Scientist: The target is YhcF, a GntR-family DNA-binding transcriptional regulator from Bacillota.

Target sequence: MIFNDNLPIYIQIMNLIKKRIVIGELKEGDKLPSVRELSTELKVNPNTIQRSYQELEREELVFTQRGMGTFVVENKEIIKDLKKNMASNIVKSFITDMKSLGFNPLEIIELINDSVKEVK

Starting nanobody, numbered sequentially: QVQLQESGGGLVQAGGSLRLSCAASGSTSNIYRMGWYRQAPGKEREFVAGINDKDYTRYADSVKGRFTISRDNDTVYLQMNSLKPEDTAVYYCAASVPNPETPGRLKRYWGQGTQVTVSS

Folding the sequences together gives this model.
Amino acid sequence: MIFNDNLPIYIQIMNLIKKRIVIGELKEGDKLPSVRELSTELKVNPNTIQRSYQELEREELVFTQRGMGTFVVENKEIIKDLKKNMASNIVKSFITDMKSLGFNPLEIIELINDSVKEVK
Amino acid sequence: QVQLQESGGGLVQAGGSLRLSCAASGSTSNIYRMGWYRQAPGKEREFVAGINDKDYTRYADSVKGRFTISRDNDTVYLQMNSLKPEDTAVYYCAASVPNPETPGRLKRYWGQGTQVTVSS
């Protein structure tokens, strides 16, 4: 994983875990890598990993079961909201970029419709 | 084993307020999250608000800014302000408890529900 300088590293680690949850690599009830394991994998200070896990727990995406590890929350509504929010951010960025290229809303909708028909 | 008892439902005029309570009893020491769901006639049960054991809260978009969830030990409250006729439903309390025999899994317990009716 390559970190960028525009975001704190702990937020980028949170985003990595969120993506793994949304795409199904980490399913409801799955155990996350330990702080030590992920620190070694990403070559990041364990305290930064721990902060990422604490913030994920604050967002109710994971929970810690004492002596057993940190797990993806078993709650379909929370996971659905996560997916919706990530998708919404992608759409906002896409629309912003299209407007900067001079596309109006109708042109954006037409382009999306044509492109979706080609993707199968 | 967790038992949940809701109270505070009733009839109220649009624009009014109600405060729901949910008292948990039994084996409550490991409750990870408590919350409220609602079900209108002919509709599916939907999430309303939740609070975890670190007092982090989550709300459905339809109630954000009008409803406030809070917790005092094993009792959870839902302050419902600016009520609308579309808030009419049976409100169910729910509690999630980690399963000690299956790490990463949660058992959910439900109350019997309390009716909220908002007249126009």

Colleague: Every structure and effect here is predicted, and none rests on measurement.

Scientist: How does R58->F, in the binder's CDR2, alter the interaction?

Colleague: The predicted interaction is about the same. The arginine forms salt bridges with target E60 and D81, hydrogen-bonds to the E59 backbone and touches I78. Phenylalanine instead rests against target R58 and E60. Elsewhere, binder Y32 gains a hydrogen bond to target E57, binder D53 nears that like-charged residue, and binder L106 loses a backbone hydrogen bond. Gains and losses may cancel, and the starting design remains the current lead.

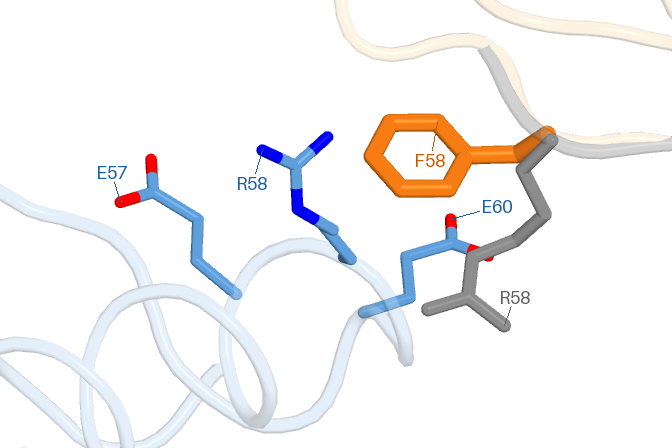
R58->F near target E57, R58 and E60, with the old binder overlaid on the new pose (old side chain gray, new orange, target blue). Only one of the repeated predictions is pictured each time, with dashes for its possible hydrogen bonds; the description keeps to bonds found in a majority of the models.

Scientist: Does Y32->W, in CDR1, strengthen binding?

Colleague: Yes, predicted binding strengthens, and this mutant becomes the current lead. Tyrosine contacts only target F63, while the larger tryptophan also reaches E60 and V73, probably burying more surface. Binder N52 and N99 gain hydrogen bonds to target R58 and Q65, though binder K54 loses its salt bridge and R105 and L106 each lose a hydrogen bond.

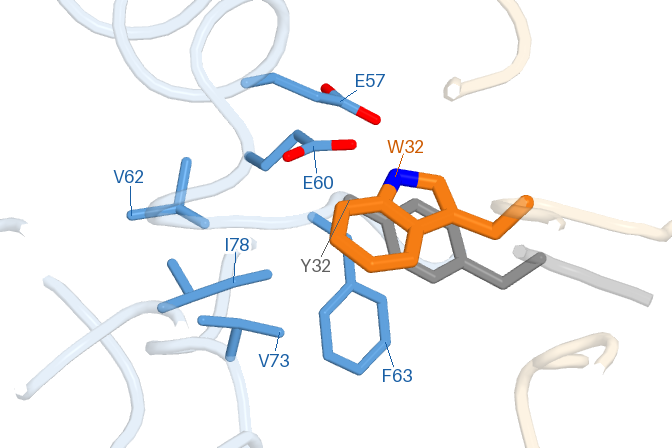
Y32->W with target E60, F63 and V73.

Scientist: Are K54->Q and Y56->N in CDR2, with G104->Y in CDR3, likely to harm binding?

Colleague: Yes, likely very harmful, and no reliable complex emerges. In the current lead, K54 only grazes target R58, Y56 lies against target R58, E59 and E60, and the G104 backbone hydrogen-bonds to target Q65. Losing an aromatic ring or crowding the glycine's site could each be responsible.

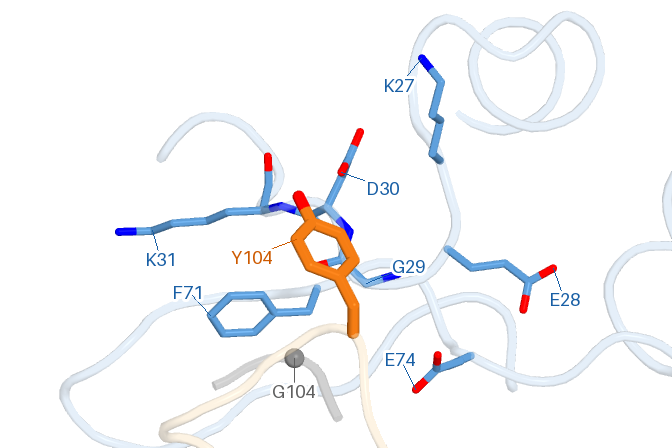
G104->Y overlaid on the earlier pose, near target G29, F71 and E74.

Scientist: Which way does N52->W, in CDR2, shift affinity?

Colleague: Sharply downward, by prediction. The small asparagine hydrogen-bonds to the backbone of target R58 and sits against E60. With tryptophan, the binder has no convincing placement, which suggests too little room for a bulky ring beside the end of this target helix.

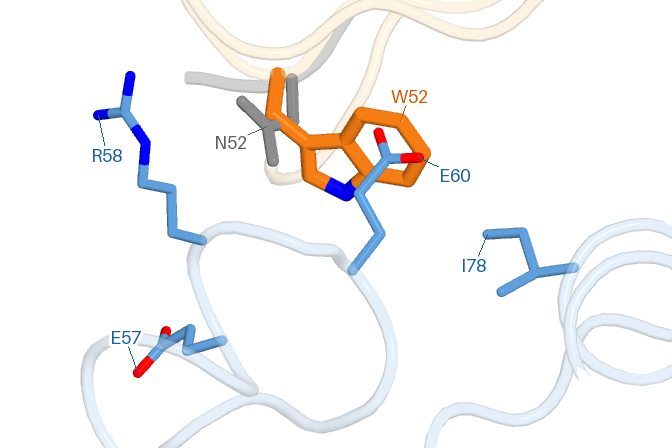
N52->W overlaid on the earlier pose, near target E57, R58 and E60.

Scientist: Is combining W32->R, Y56->W and G104->T harmful or helpful?

Colleague: Very harmful, apparently, and the predicted binding mode is uncertain. Arginine puts a charge where W32 covers the hydrophobic target residues F63 and V73. Tryptophan enlarges the ring beside target R58, and threonine may restrict the backbone that bonds to target Q65. Their effects can't be separated.

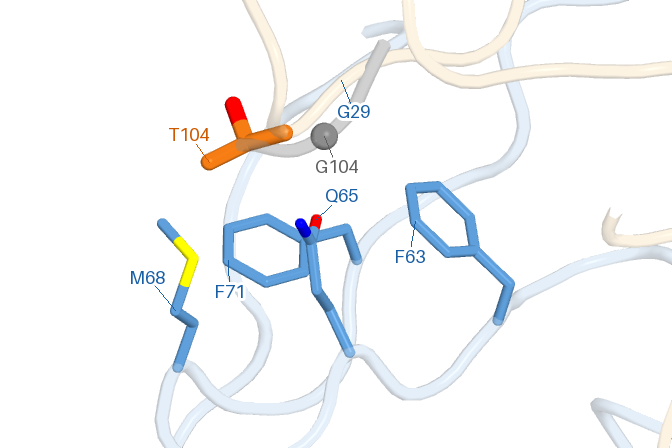
G104->T with target F63, Q65 and F71.

Scientist: Up, down or flat: what do R58->P in CDR2 and G104->L and L106->I in CDR3 do to binding?

Colleague: Far down in the prediction, with no dependable pose. Proline cannot make binder R58's salt bridges to target E60 and D81, and it constrains the backbone. Leucine adds bulk at the glycine, while isoleucine reshapes the contact with target F63. Any of these might contribute.

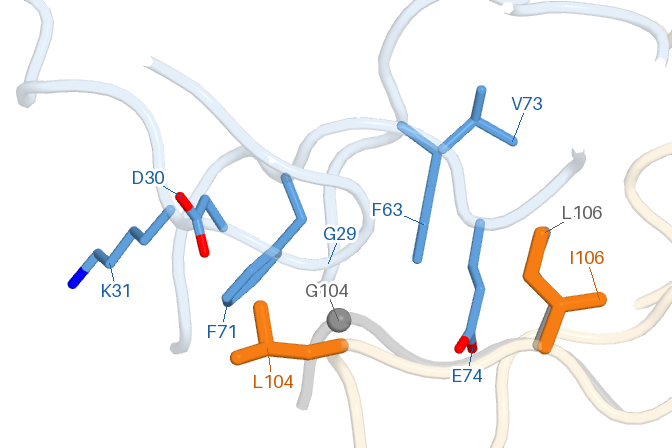
G104->L and L106->I overlaid on the earlier pose, near target F63, F71 and E74.

Scientist: How does P103->I, in CDR3, change the interaction?

Colleague: The modelled interaction is essentially unaltered, so the current lead keeps proline. Proline nestles against M68 and F71 on the target's strands. Isoleucine preserves both contacts and adds Q65, so it seems to suit this nonpolar patch without offering a clear advantage.

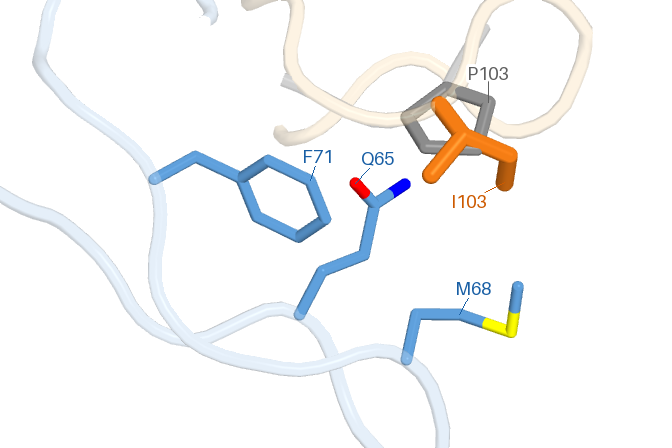
P103->I with target Q65, M68 and F71.

Scientist: Do W32->Y in CDR1, N52->T in CDR2 and P98->M in CDR3 strengthen binding?

Colleague: Yes, binding is predicted to be stronger, and all three enter the current lead. The restored tyrosine holds target F63 and V73 but releases E60. Threonine stays against E60 without asparagine's hydrogen bond. Methionine contacts target F63 and Q65 as proline does, perhaps fitting more flexibly. Binder K54 regains its salt bridge to target E57, and binder Y56 trades E59 and E60 for E57. No single substitution can take the credit.

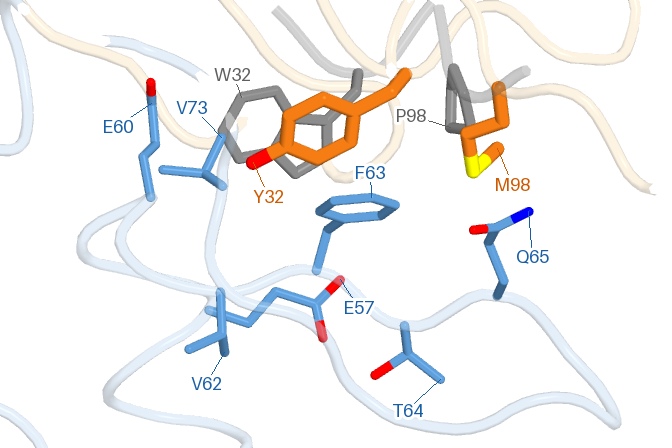
W32->Y and P98->M with target F63, Q65 and V73.

Scientist: Are P103->I, G104->Q and L106->I, all in CDR3, likely to be harmful?

Colleague: Yes, likely severely so, leaving no trustworthy pose. This stretch normally covers target M68, F71 and F63, and its backbone bonds to Q65 and E74. P103->I alone is tolerated in the earlier lead, so suspicion falls more on the other substitutions, or on the combination.

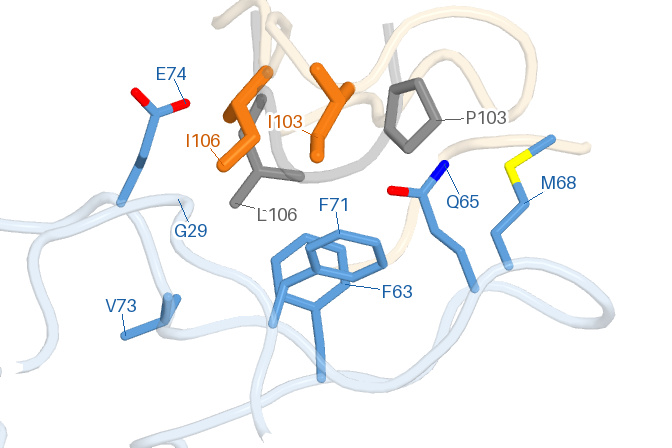
L106->I and P103->I overlaid on the earlier pose, near target F63, M68 and F71.

Scientist: In which direction do K54->L and R58->S in CDR2, with P100->E in CDR3, move affinity?

Colleague: Predicted affinity drops steeply, and the placement becomes uncertain. The first two remove the positive charges that pair with target E57 and E60. The third introduces an acid where proline only brushes target Q65 and M68. A more negative binder plausibly suits this glutamate-rich surface poorly.

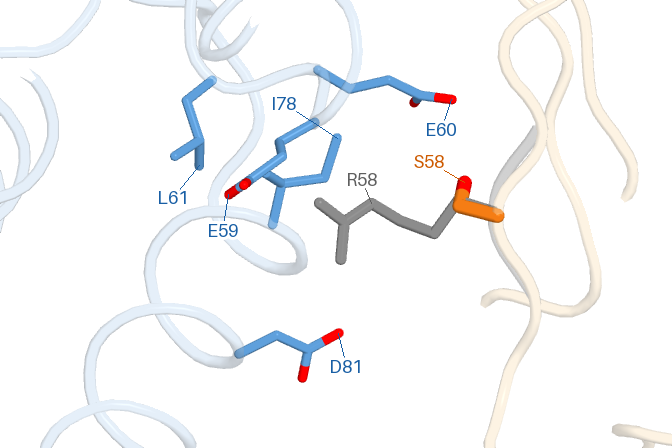
R58->S overlaid on the earlier pose, near target E59, E60 and D81.

Scientist: Are Y32->Q in CDR1, R58->W in CDR2 and R108->K in CDR3 harmful or helpful together?

Colleague: Strongly harmful, it appears, with no settled complex predicted. Glutamine removes the ring against target F63 and V73, and tryptophan gives up the salt bridge to target E60. Lysine keeps the charge at a position that hardly reaches target N75 and E77. Since phenylalanine is tolerated at binder position 58 in the starting design, losing that charge may not be the whole explanation.

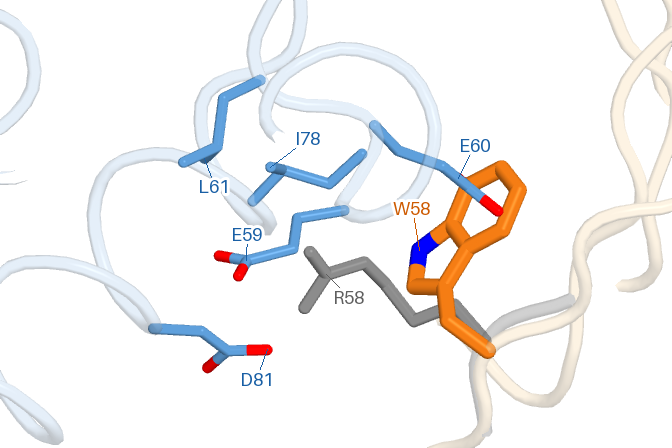
R58->W overlaid on the earlier pose, near target E60, I78 and D81.

Scientist: Up, down or flat for Y32->V, Y56->W and, in CDR3, R105->K?

Colleague: Down by a large margin, as computed, and without a credible pose. Valine may be too short to span target F63 and V73, and tryptophan may crowd target E57 and R58. Lysine keeps the charge that pairs with target E74, but has less reach and fewer hydrogen-bonding options. The cause is unresolved.

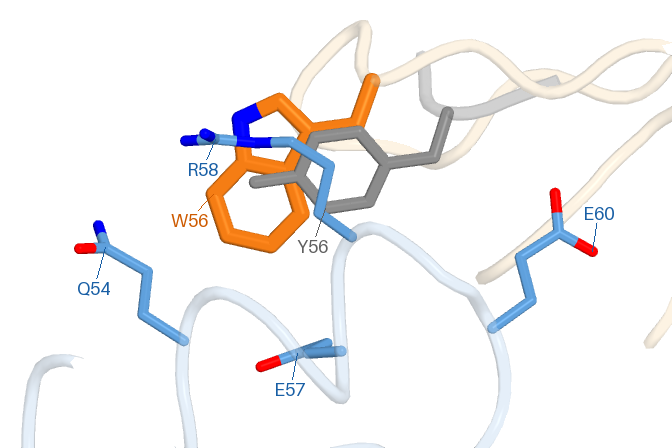
Y56->W with target Q54, E57 and R58.

Scientist: How does L106->I by itself affect the interaction?

Colleague: The predicted interaction is diminished, so leucine stays. Isoleucine retains the contacts with target F63 and E74, including the backbone hydrogen bond, but binder Y32 loses touch with target V73. The contacts explain little; branching nearer the backbone may disturb the neighbouring fit.

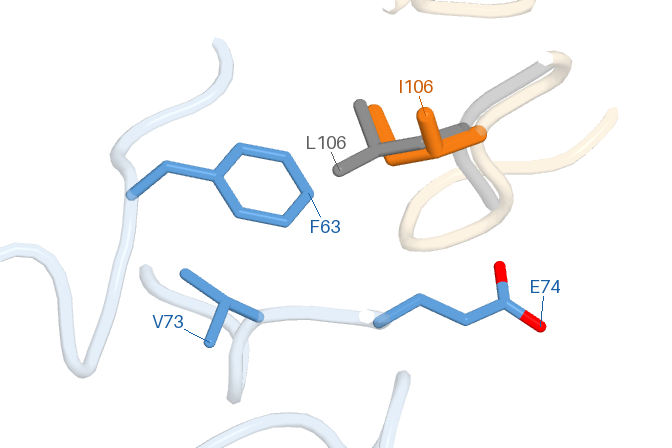
L106->I with target F63, V73 and E74.

Scientist: Do R33->H in CDR1, D53->N in CDR2 and N99->I in CDR3 strengthen binding?

Colleague: Yes, modelled binding improves, and this mutant becomes the current lead. Histidine gives up arginine's salt bridge and only skims target E60. Binder R58 now lies against E60 but loses its hydrogen bond to E59, and binder L106 loses its packing against target E74. Position 53 has no steady contact either way, though removing an acid could ease repulsion. Position 99 goes from grazing target Q65 to bonding with it through the backbone. Which change matters most is unclear.

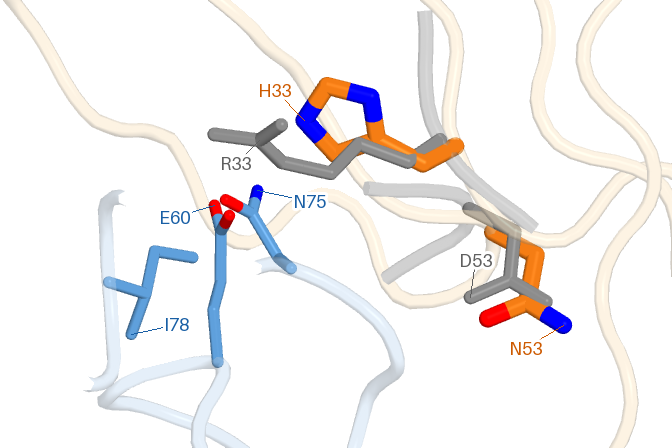
R33->H and D53->N with target E60, N75 and I78.

Scientist: Are Y32->F, G104->S and L106->G likely to hurt binding?

Colleague: Yes, likely a great deal, and no pose is well supported. Phenylalanine keeps the ring that meets target F63 and V73, so it looks the mildest change. Serine adds a side chain where the backbone bonds to target Q65, and glycine strips away leucine's contact with F63, possibly loosening the loop too.

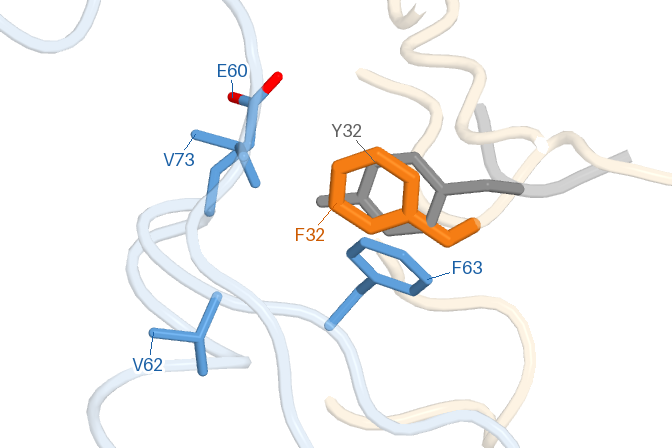
Y32->F with target E60, F63 and V73.

Scientist: Where do T52->N in CDR2 and M98->H and R105->N in CDR3 take affinity?

Colleague: Well downward in the prediction, with no reliable docking. Asparagine at 52, beside target E60, works in earlier leads. Histidine, however, puts a polar ring against target F63. Asparagine at 105 is probably too short to replace arginine's hydrogen bonds to the target E28 and G29 backbone, and cannot form its salt bridge to E74. These two are likelier causes, though neither is isolated.

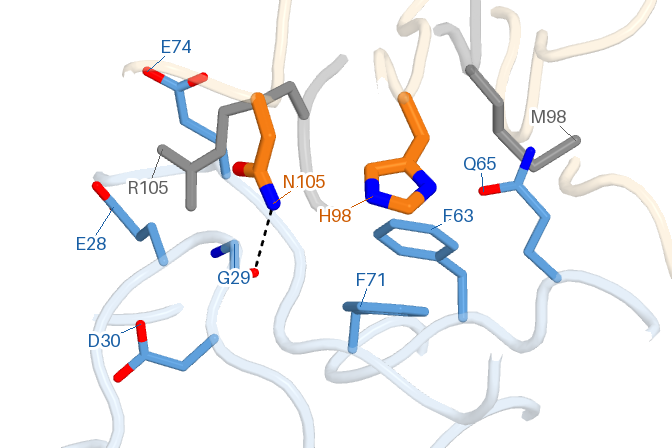
R105->N and M98->H with target E28, G29, F63 and E74.

Scientist: Is P103->L harmful or helpful?

Colleague: Apparently very harmful, with no convincing pose predicted. Proline's fit against target M68 and F71 can't simply require its ring, because isoleucine is tolerated in an earlier lead. Leucine's different branching, or the intervening substitutions, may matter, but the contacts don't settle it.

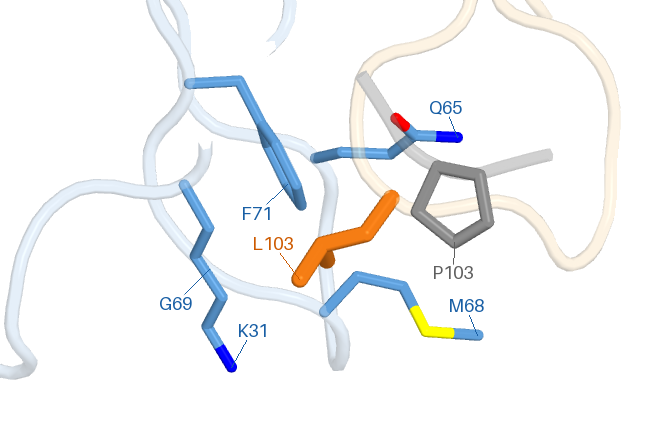
P103->L overlaid on the earlier pose, near target Q65, M68 and F71.

Scientist: Up, down or flat for T52->Y, K54->R and Y56->E, all in CDR2?

Colleague: Steeply down, as predicted, and the pose is uncertain. Tyrosine brings bulk beside target E60, recalling the poor result with tryptophan at 52. Arginine preserves the charge facing target E57, but glutamate replaces a ring with an acid next to that same residue. Crowding and repulsion are both plausible.

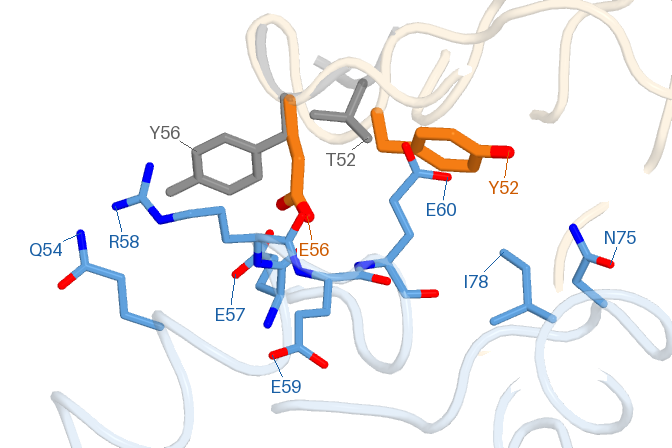
Y56->E and T52->Y overlaid on the earlier pose, near target E57, R58 and E60.

Scientist: Which design comes out best overall?

Colleague: The current lead, carrying R33->H, N52->T, D53->N, P98->M and N99->I. It is predicted to bind far better than the starting design, with a confidently modelled interface.

Its sequence is: QVQLQESGGGLVQAGGSLRLSCAASGSTSNIYHMGWYRQAPGKEREFVAGITNKDYTRYADSVKGRFTISRDNDTVYLQMNSLKPEDTAVYYCAASVMIPETPGRLKRYWGQGTQVTVSS

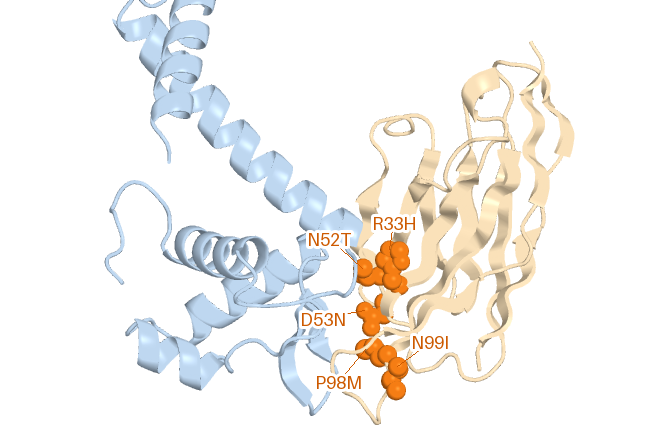
The whole final complex, with the target pale blue, the binder pale orange and side chains differing from the start as orange spheres.

Scientist: So what does this target want from a binder?

Colleague: The predictions favor hydrophobic cover around target F63, supplied by an aromatic at binder position 32, methionine at 98 and leucine at 106, with proline at 103 against target M68 and F71. The binder's backbone at 99 and 104 bonds to target Q65, and at 106 to E74.

Around that core, they favor positive side chains facing glutamates: binder K54 with target E57, binder R58 with E60, and binder R105 with E74 and the nearby backbone. Binder R58 looks replaceable by phenylalanine, at least in the starting design. Position 52 suits a small polar residue, and 56 a tyrosine against the target's helix.

The clearest things to avoid are tryptophan at 52, leucine at 103 and isoleucine at 106, each unfavorable alone. Added acids and any replacement of G104 also look risky, although that evidence comes only from mutants with several substitutions.